# Fitting a minibinder to a bacterial toxin 44 domain protein

A tryptophan, with its broad, flat indole ring, sits in a loop of this target, a bacterial toxin 44 domain-containing protein from Gammaproteobacteria. The helices nearby offer tyrosines, small hydrophobic side chains, an arginine and a lysine.

The target sequence: MPIYPTAPEGVSVDENMKMIRSKFGRIVGPGDYYWFYEQVRNKGPWDFKQVGSFENFGNFHYGAVGYAGGIPEPILLRAAGCAQMKAGTSLDNWGSCWGGEPYGDDPHDQYYISLGIEYAKNKGY

The starting minibinder, 68 residues long: DFDTSKLTGEQLYTTLMFQLMSILDDFEKTGDPEEGKKLVAKYKEIVKDDEDLLEVAEKVQKWLDKAN

The two are predicted to dock like this:
């Protein structure tokens, strides 16, 4: 059984997964992606890097809720890589968000995103 | 029904990046590039003055064109 990152006080990934699944329709559209961005962006409600050392939980949560909402796994992983590259913090040996793993992202972050996606799959999403 | 004209900077980049990737994912699952081609053309006009987003849109276009 995988070891999942500890959630901050008052945060439930299961509740957020249920909410985003209910909020998004059968096809994830541009408005849904904009809303998702507004939650996970720096200083958004689902930005957990601002609360102590919850960065690993933040990546886990992003993968779990994104997948529960209906965003395909490749999109979640690649979008994180594209964001890293856009920020100018991607290393050369991390590749490109349009290439292979780790899509221009830190492999450590990709691991936790993947773990969150697996959690959502195991919950039946 | 969602209007991207009010989005700027990082909001526009991330929103359109997700949408462009979903076009590619839909094409990979269905094998039919035609709806994706129409959407990419629309997004290229929206992002024509942003070199990073235009590059992304052109990469998606090239993937769709391989379906010829």
């Amino acid at each position: 059984m995988p070891i999942y990152p500890t959630a901050p006080e008052g945060v439930s990934v299961d509740e957020n997964m249920k909410m985003i699944r209910s909020k998004f329709g059968r096809i994830v559209g541009p408005g849904d992606y904009y809303w998702f961005y507004e939650q996970v962006r720096n200083k958004g409600p689902w930005d957990f890097k601002q609360v102590g050392s919850f960065e690993n939980f933040g990546n886990f949560h992003y993968g779990a809720v994104g997948y529960a909402g209906g965003i395909p796994e490749p999109i979640l992983l690649r979008a994180a890589g594209c964001a890293q590259m856009k920020a100018g913090t991607s290393l050369d040996n991390w590749g490109s968000c349009w290439g292979g793993e780790p899509y221009g992202d830190d492999p450590h972050d990709q691991y936790y995103i993947s773990l969150g996606i697996e959690y959502a799959k195991n919950k039946g999403y | 029904d969602f209007d991207t004209s009010k989005l700027t900077g990082e909001q526009l980049y991330t929103t359109l990046m997700f949408q462009l990737m979903s076009i590619l994912d839909d094409f990979e699952k269905t094998g039919d590039p035609e709806e994706g081609k129409k959407l990419v053309a629309k997004y290229k006009e929206i992002v024509k003055d942003d070199e990073d987003l235009l590059e992304v849109a052109e990469k998606v276009q090239k993937w769709l064109d391989k379906a010829n």

Each trial mutated the best design so far, the incumbent, and was compared with it. Every structure here was predicted, and every verdict on binding was computed from those structures rather than measured. All mutations were in the binder.

## Trial 1: L24M and D52L

L24M in helix 1 was paired with D52L in helix 3. The starting design could not be placed reliably on the target, so neither original residue had known contacts. The predicted effect was neutral, and the start remained the incumbent. The variant's placement was also uncertain, leaving no interface to interpret.

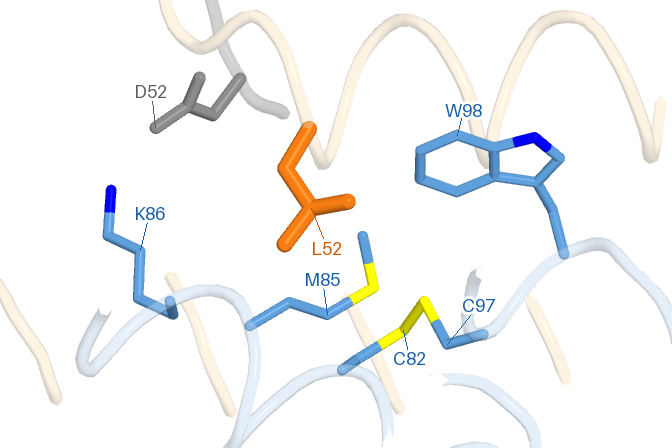
D52L with target C82, K86 and W98, showing the old side chain in gray, the new one in orange and target residues in blue. Here and below, any dashes link polar atoms that lie close in one sampled model; a bond that most other predictions lack is treated as absent in the text.

## Trial 2: M21L

Leucine replaced M21 in helix 1, whose contacts were likewise unknown. By the model, this design was more likely to bind, and it became the incumbent. L21 nestled against target I75, R78, A79 and W98. Branched and less flexible than methionine, leucine may have fitted this largely hydrophobic patch more snugly.

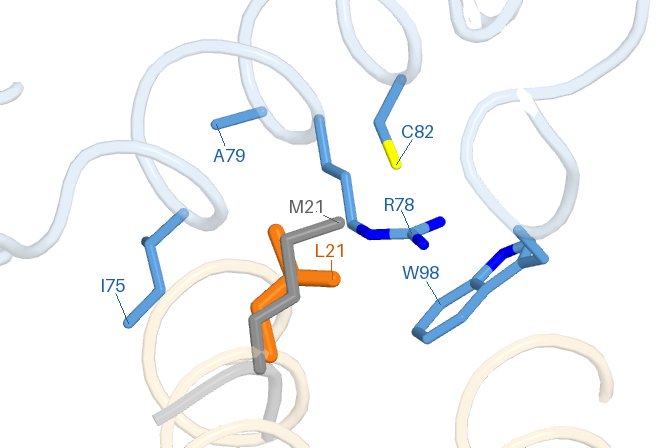
M21L among target I75, R78, A79, C82 and W98.

## Trial 3: T4F and W63I

T4F changed a loop residue with no consistent target contact, while W63I shrank a helix 3 residue that rested on target W98. The predicted effect was strongly positive, and both mutations were carried forward.

F4 only grazed target P30, and I63 only grazed W98. Elsewhere, binder L20 now met target W98, L24 leaned on target R78, and E28 formed a salt bridge with that arginine. Binder D52 lost its salt bridge to target K86. Removing the bulky tryptophan may have let helix 1 settle closer, though neither mutation was tested alone.

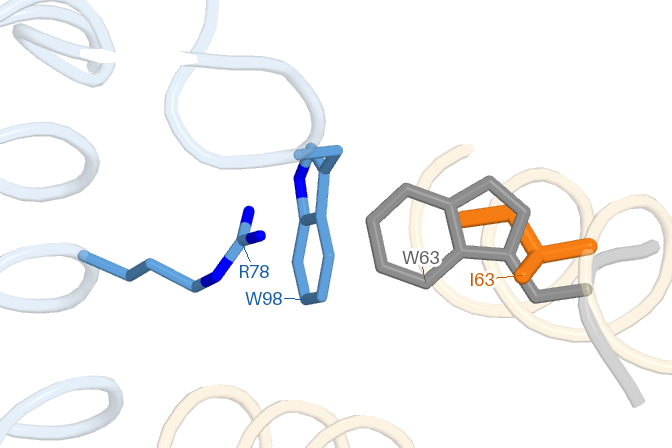
W63I beside target R78 and W98.

## Trial 4: Y13F

Y13F removed the hydroxyl from a helix 1 tyrosine that lay against target K86. The model rated the variant far less likely to bind, and it was dropped. F13 still lay against K86, but binder L20 lost target W98, and L24 and E28 lost target R78. A polar tip may be useful near the lysine, although the local contacts did not explain so large an effect.

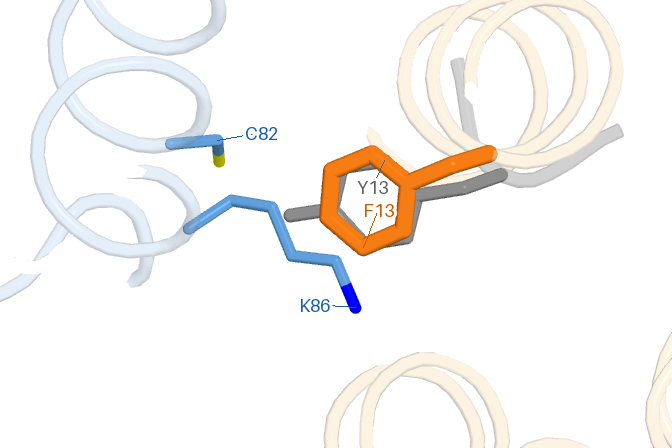
Y13F near target C82 and K86.

## Trial 5: Y13N and E28D

Y13N shortened the helix 1 residue resting on target K86, and E28D shortened the one salt-bridged to target R78. The predicted effect was strongly negative, so the incumbent stayed. N13 and D28 only brushed those partners. Aspartate kept the charge but was a carbon shorter, so lost reach was a plausible cause, at either position or both.

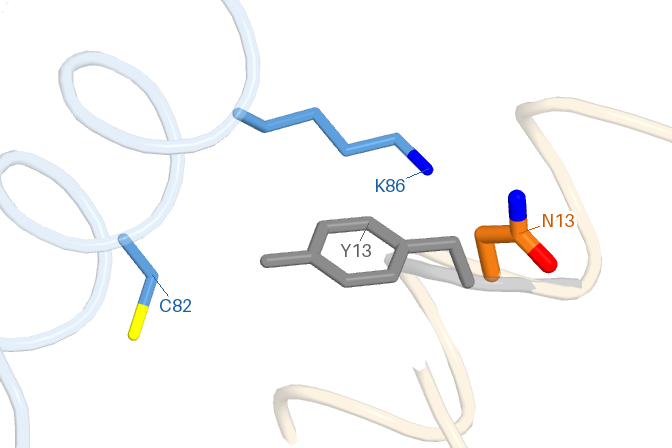
Y13N with target C82 and K86.

## Trial 6: L24E

L24E put an acid in place of the helix 1 leucine that touched target R78 and W98. Binding became much less likely in the model, and leucine was retained. E24 kept contact with W98 but did not pair with R78. The binder also lost the E28 salt bridge and L20's contact with W98, while D52 regained target K86. This spot probably needed hydrophobic surface, despite the positive charge next door.

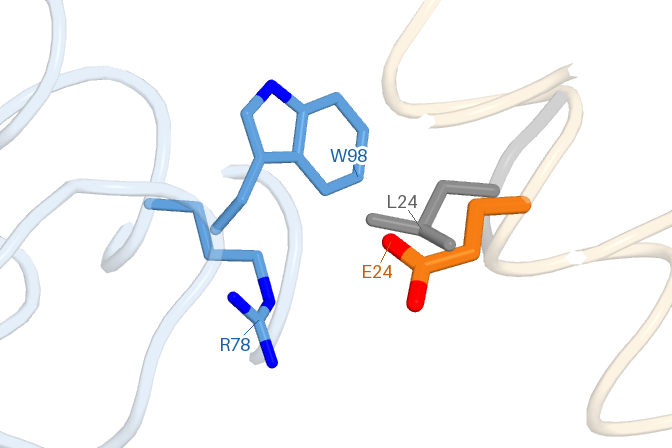
L24E alongside target R78 and W98.

## Trial 7: D25E and I63V

D25E lengthened a helix 1 residue lying on target P72 and I75, and I63V trimmed the helix 3 residue skimming target W98. Together they had a large negative predicted effect and were discarded. E25 added target P74, V63 had no lasting contact, and binder D52 paired with target K86. Binder L20 and L24 came away from target W98 and R78, respectively, which may have outweighed the gains. Either mutation could have been responsible.

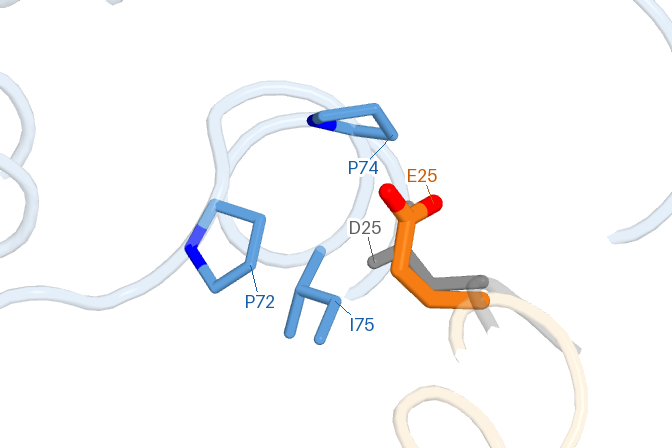
D25E near target P72, P74 and I75.

## Trial 8: F2I and Q19V

F2I altered a loop residue covering target P30, G31 and Y34, while Q19V altered a helix 1 residue against P30. The pair was less likely to bind, by the model, and was not kept.

Both new side chains held the same partners. Binder E10 gained a hydrogen bond to target Y37, and S22 reached target Y33, but L20 lost target W98, and L24 and E28 lost target R78. The binder may have shifted toward one end of the site at the other's expense.

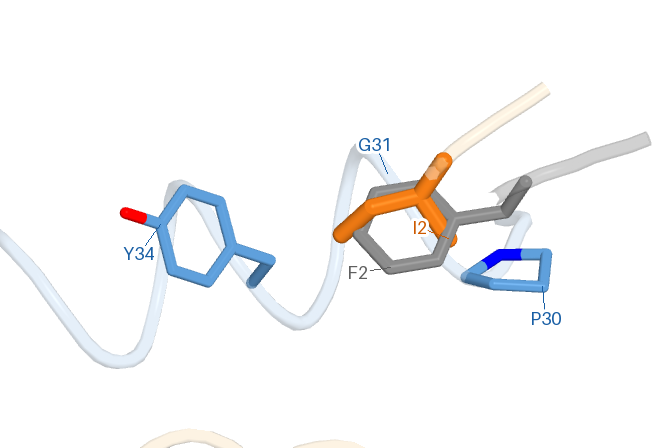
F2I with target P30, G31 and Y34.

## Trial 9: E10N and L21Y

In helix 1, E10N replaced a residue touching target Y37, and L21Y replaced the leucine among target I75, R78, A79 and W98. The predicted effect was sharply negative, and the incumbent held. N10 made only a glancing contact with target K86, while Y21 sat on target P74 and I75. Binder L20, L24 and D25 also lost contacts. Tyrosine was probably too large for the leucine's niche, though E10N may have contributed.

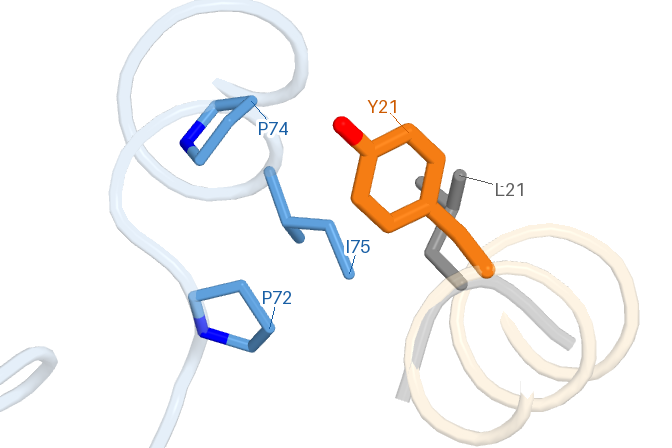
L21Y with target P72, P74 and I75, the old binder overlaid on the new pose.

## Trial 10: L24K and E28R

L24K and E28R introduced positive charges into helix 1, where L24 had touched target R78 and W98, and E28 had paired with R78. By the model, the result was far less likely to bind, and neither mutation survived. K24 still met W98 but brought a like charge close to R78. R28 scarcely reached target P74, and binder L20 lost W98. Trading attraction for repulsion was the likely problem.

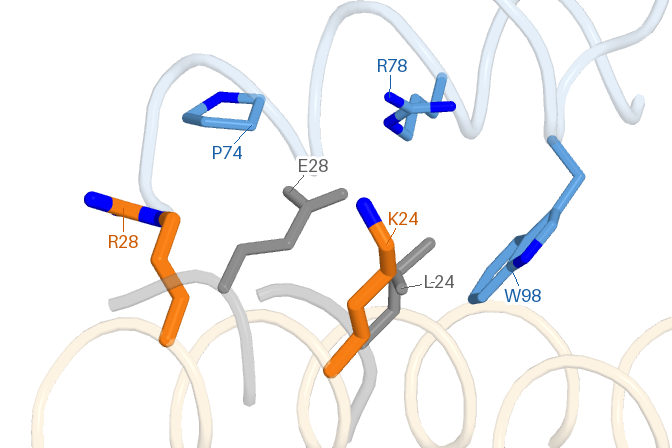
L24K and E28R with target P74, R78 and W98.

## Trial 11: L21Y and L24F

L21Y and L24F put aromatic rings in place of helix 1 leucines that both contacted target R78 and W98, with L21 also on target I75 and A79. The predicted effect was large and negative, so the leucines stayed. The binder no longer had a reliable placement. Crowding would fit both trials containing L21Y, but there were no contacts here to check that idea.

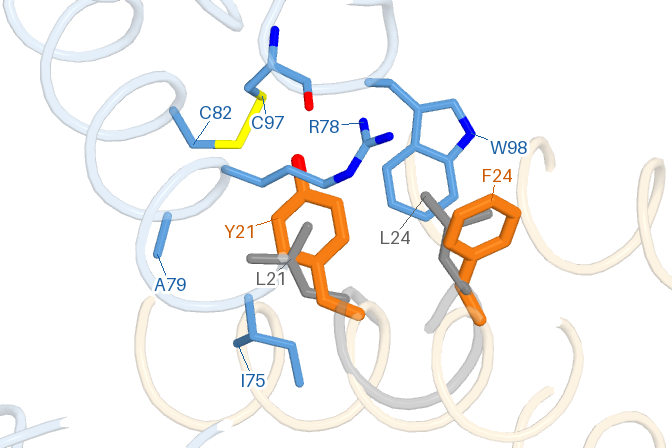
L21Y and L24F with target I75, R78, A79 and W98.

## Trial 12: K59Y

K59Y placed a tyrosine in helix 3, where lysine had lightly touched target W98. This made binding far less likely in the model, and it was set aside. Y59 pressed against W98 and binder D52 paired with target K86, but L20 lost W98, and L24 and E28 lost target R78. The pattern resembled the design that still had W63, suggesting that a ring on helix 3 could compete with helix 1 for the target tryptophan.

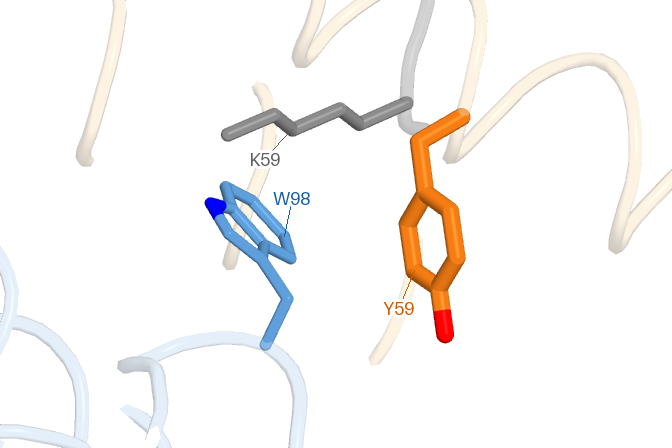
K59Y next to target W98.

## Trial 13: T14F

T14F enlarged a helix 1 residue that rested on target Y37. The variant was about as likely to bind as the incumbent, by the model, and did not replace it. F14 touched target Y37, A83 and K86, and binder D52 bridged to K86, while E10 lost Y37. There appeared to be room for a ring, but no net benefit from it.

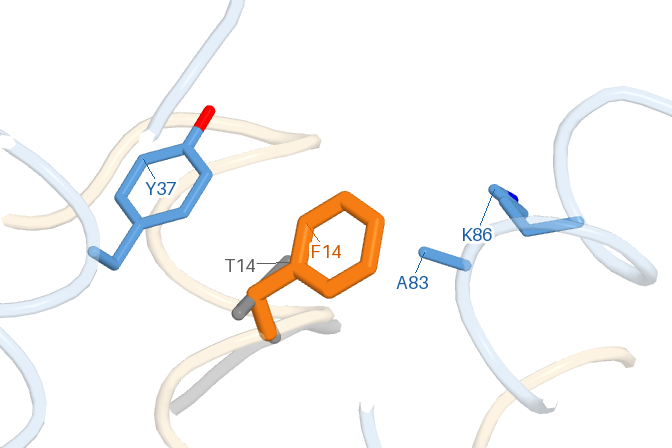
T14F among target Y37, A83 and K86.

## Trial 14: Y13E and V56E

Y13E changed the helix 1 residue against target K86, and V56E changed a helix 3 residue against target W98. The predicted effect was positive, making this the new incumbent. E13 formed a salt bridge with K86 and E56 a hydrogen bond with W98, while binder F2 lost target Y34. Carboxylates suit both a lysine's charge and an indole's NH, so either mutation or both could have helped.

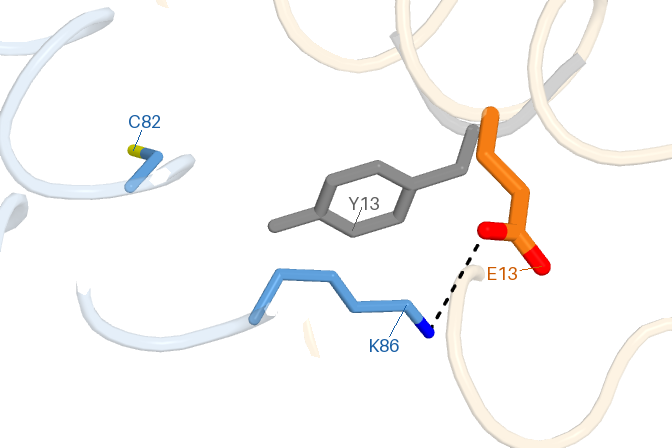
Y13E beside target C82 and K86.

## Trial 15: F4R

F4R swapped the loop phenylalanine, by now resting on target P30, for arginine. The predicted effect was negligible, and F4 stayed. R4 found no stable partner. Binder T14 gained target Y34 as L7 lost it, F2 left target G31, and Q11 lost its hydrogen bond to target E38. This edge of the interface seemed able to rearrange at little cost.

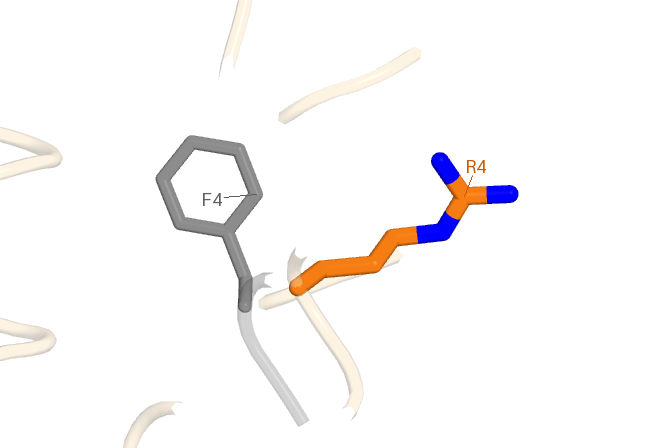
F4R with the old binder overlaid on the new pose and no target residue near enough to draw.

## Trial 16: S22F

S22F added a ring in helix 1, where serine had been in faint contact with target Y33 and I75. The model found it less likely to bind, so serine remained. F22 lay against target Y33, P72 and I75, while binder T14 gained target Y34 and I63 gained target W98. However, binder F2, F4 and L7 lost target G31, P30 and Y34, respectively. The added bulk may have levered that loop away.

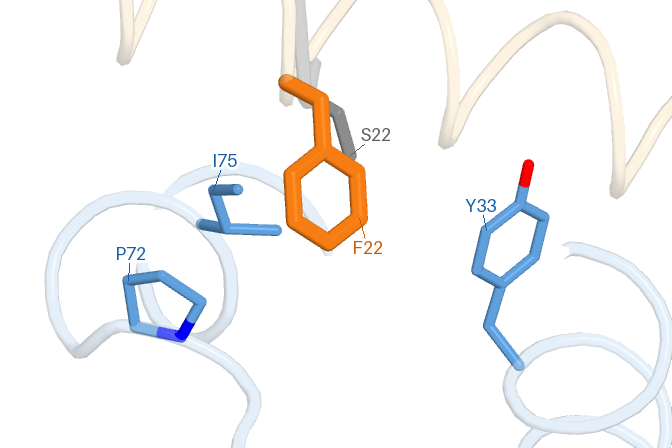
S22F with target Y33, P72 and I75.

## Trial 17: D52N

D52N removed the charge from a helix 3 residue that had no persistent target contact in the incumbent. The modelled likelihood of binding was essentially unchanged, and the incumbent stood. N52 also stayed clear of the target, which probably explained the indifference.

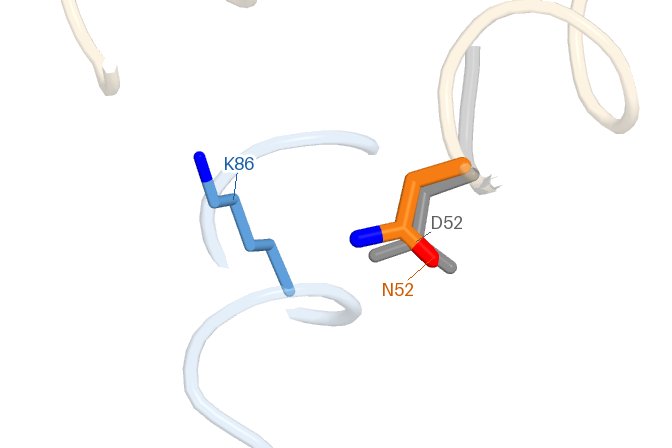
D52N shown with target K86.

## Trial 18: T14A

T14A pared down the helix 1 threonine on target Y37. The predicted effect was positive, and the mutation was kept. A14 still touched Y37, so the contacts did not explain the gain. Alanine favors helices more than threonine or phenylalanine does, which offers one possible reason.

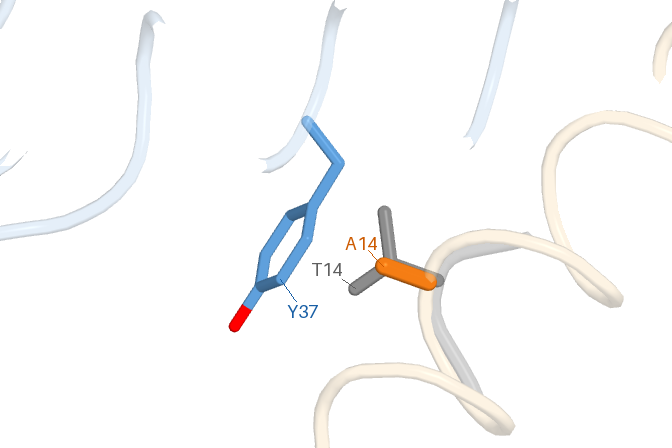
T14A beside target Y37.

## What this target wants from a binder

The best design came from trial 18 and carried T4F, Y13E, T14A, M21L, V56E and W63I. By the model, it was far more likely to bind than the start, and its interface was predicted with confidence.

The final sequence: DFDFSKLTGEQLEATLMFQLLSILDDFEKTGDPEEGKKLVAKYKEIVKDDEDLLEEAEKVQKILDKAN

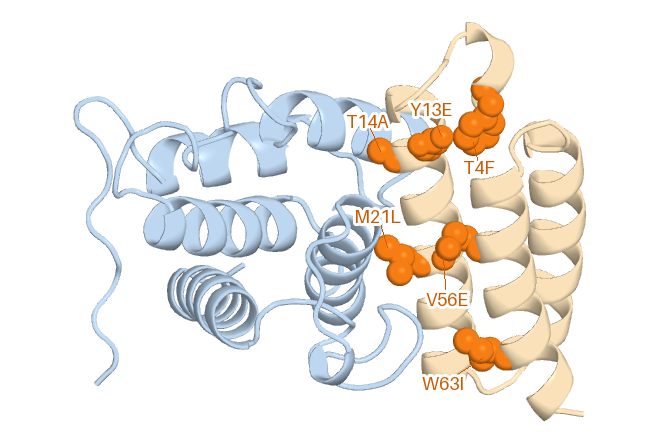
The whole final complex, with the target in pale blue, the binder in pale orange and side chains that differ from the start as orange spheres.

The predictions favored an interface carried by helix 1. At its center, binder L21 fitted among target I75, R78, A79, C82 and W98. Binder M17, L20 and L24 added hydrophobic contact with W98, and F18 covered target Y33, F36, I75 and A79, although positions 17, 18 and 20 were never varied. Most variants that fell behind lost L20's contact with W98 and L24's with R78.

Around that center, the favored design had glutamates at binder positions 13 and 28, long enough to pair with target K86 and R78. It had small residues at 14 and 22, and aspartate at 25. On helix 3, it combined a hydrogen-bond acceptor at 56 with a modest aliphatic side chain at 63, though each arrived alongside another mutation. Positions 4 and 52 tolerated the single substitutions tried.

The predictions argued against charge at binder position 24, phenylalanine at 13, and aromatic bulk at 22 or 59. With less certainty, because the mutations were paired, they also disfavored rings at 21 or 63 and a shorter or positive side chain at 28. Above all, they favored keeping helix 1 seated against target R78 and W98 over adding contact with a larger side chain.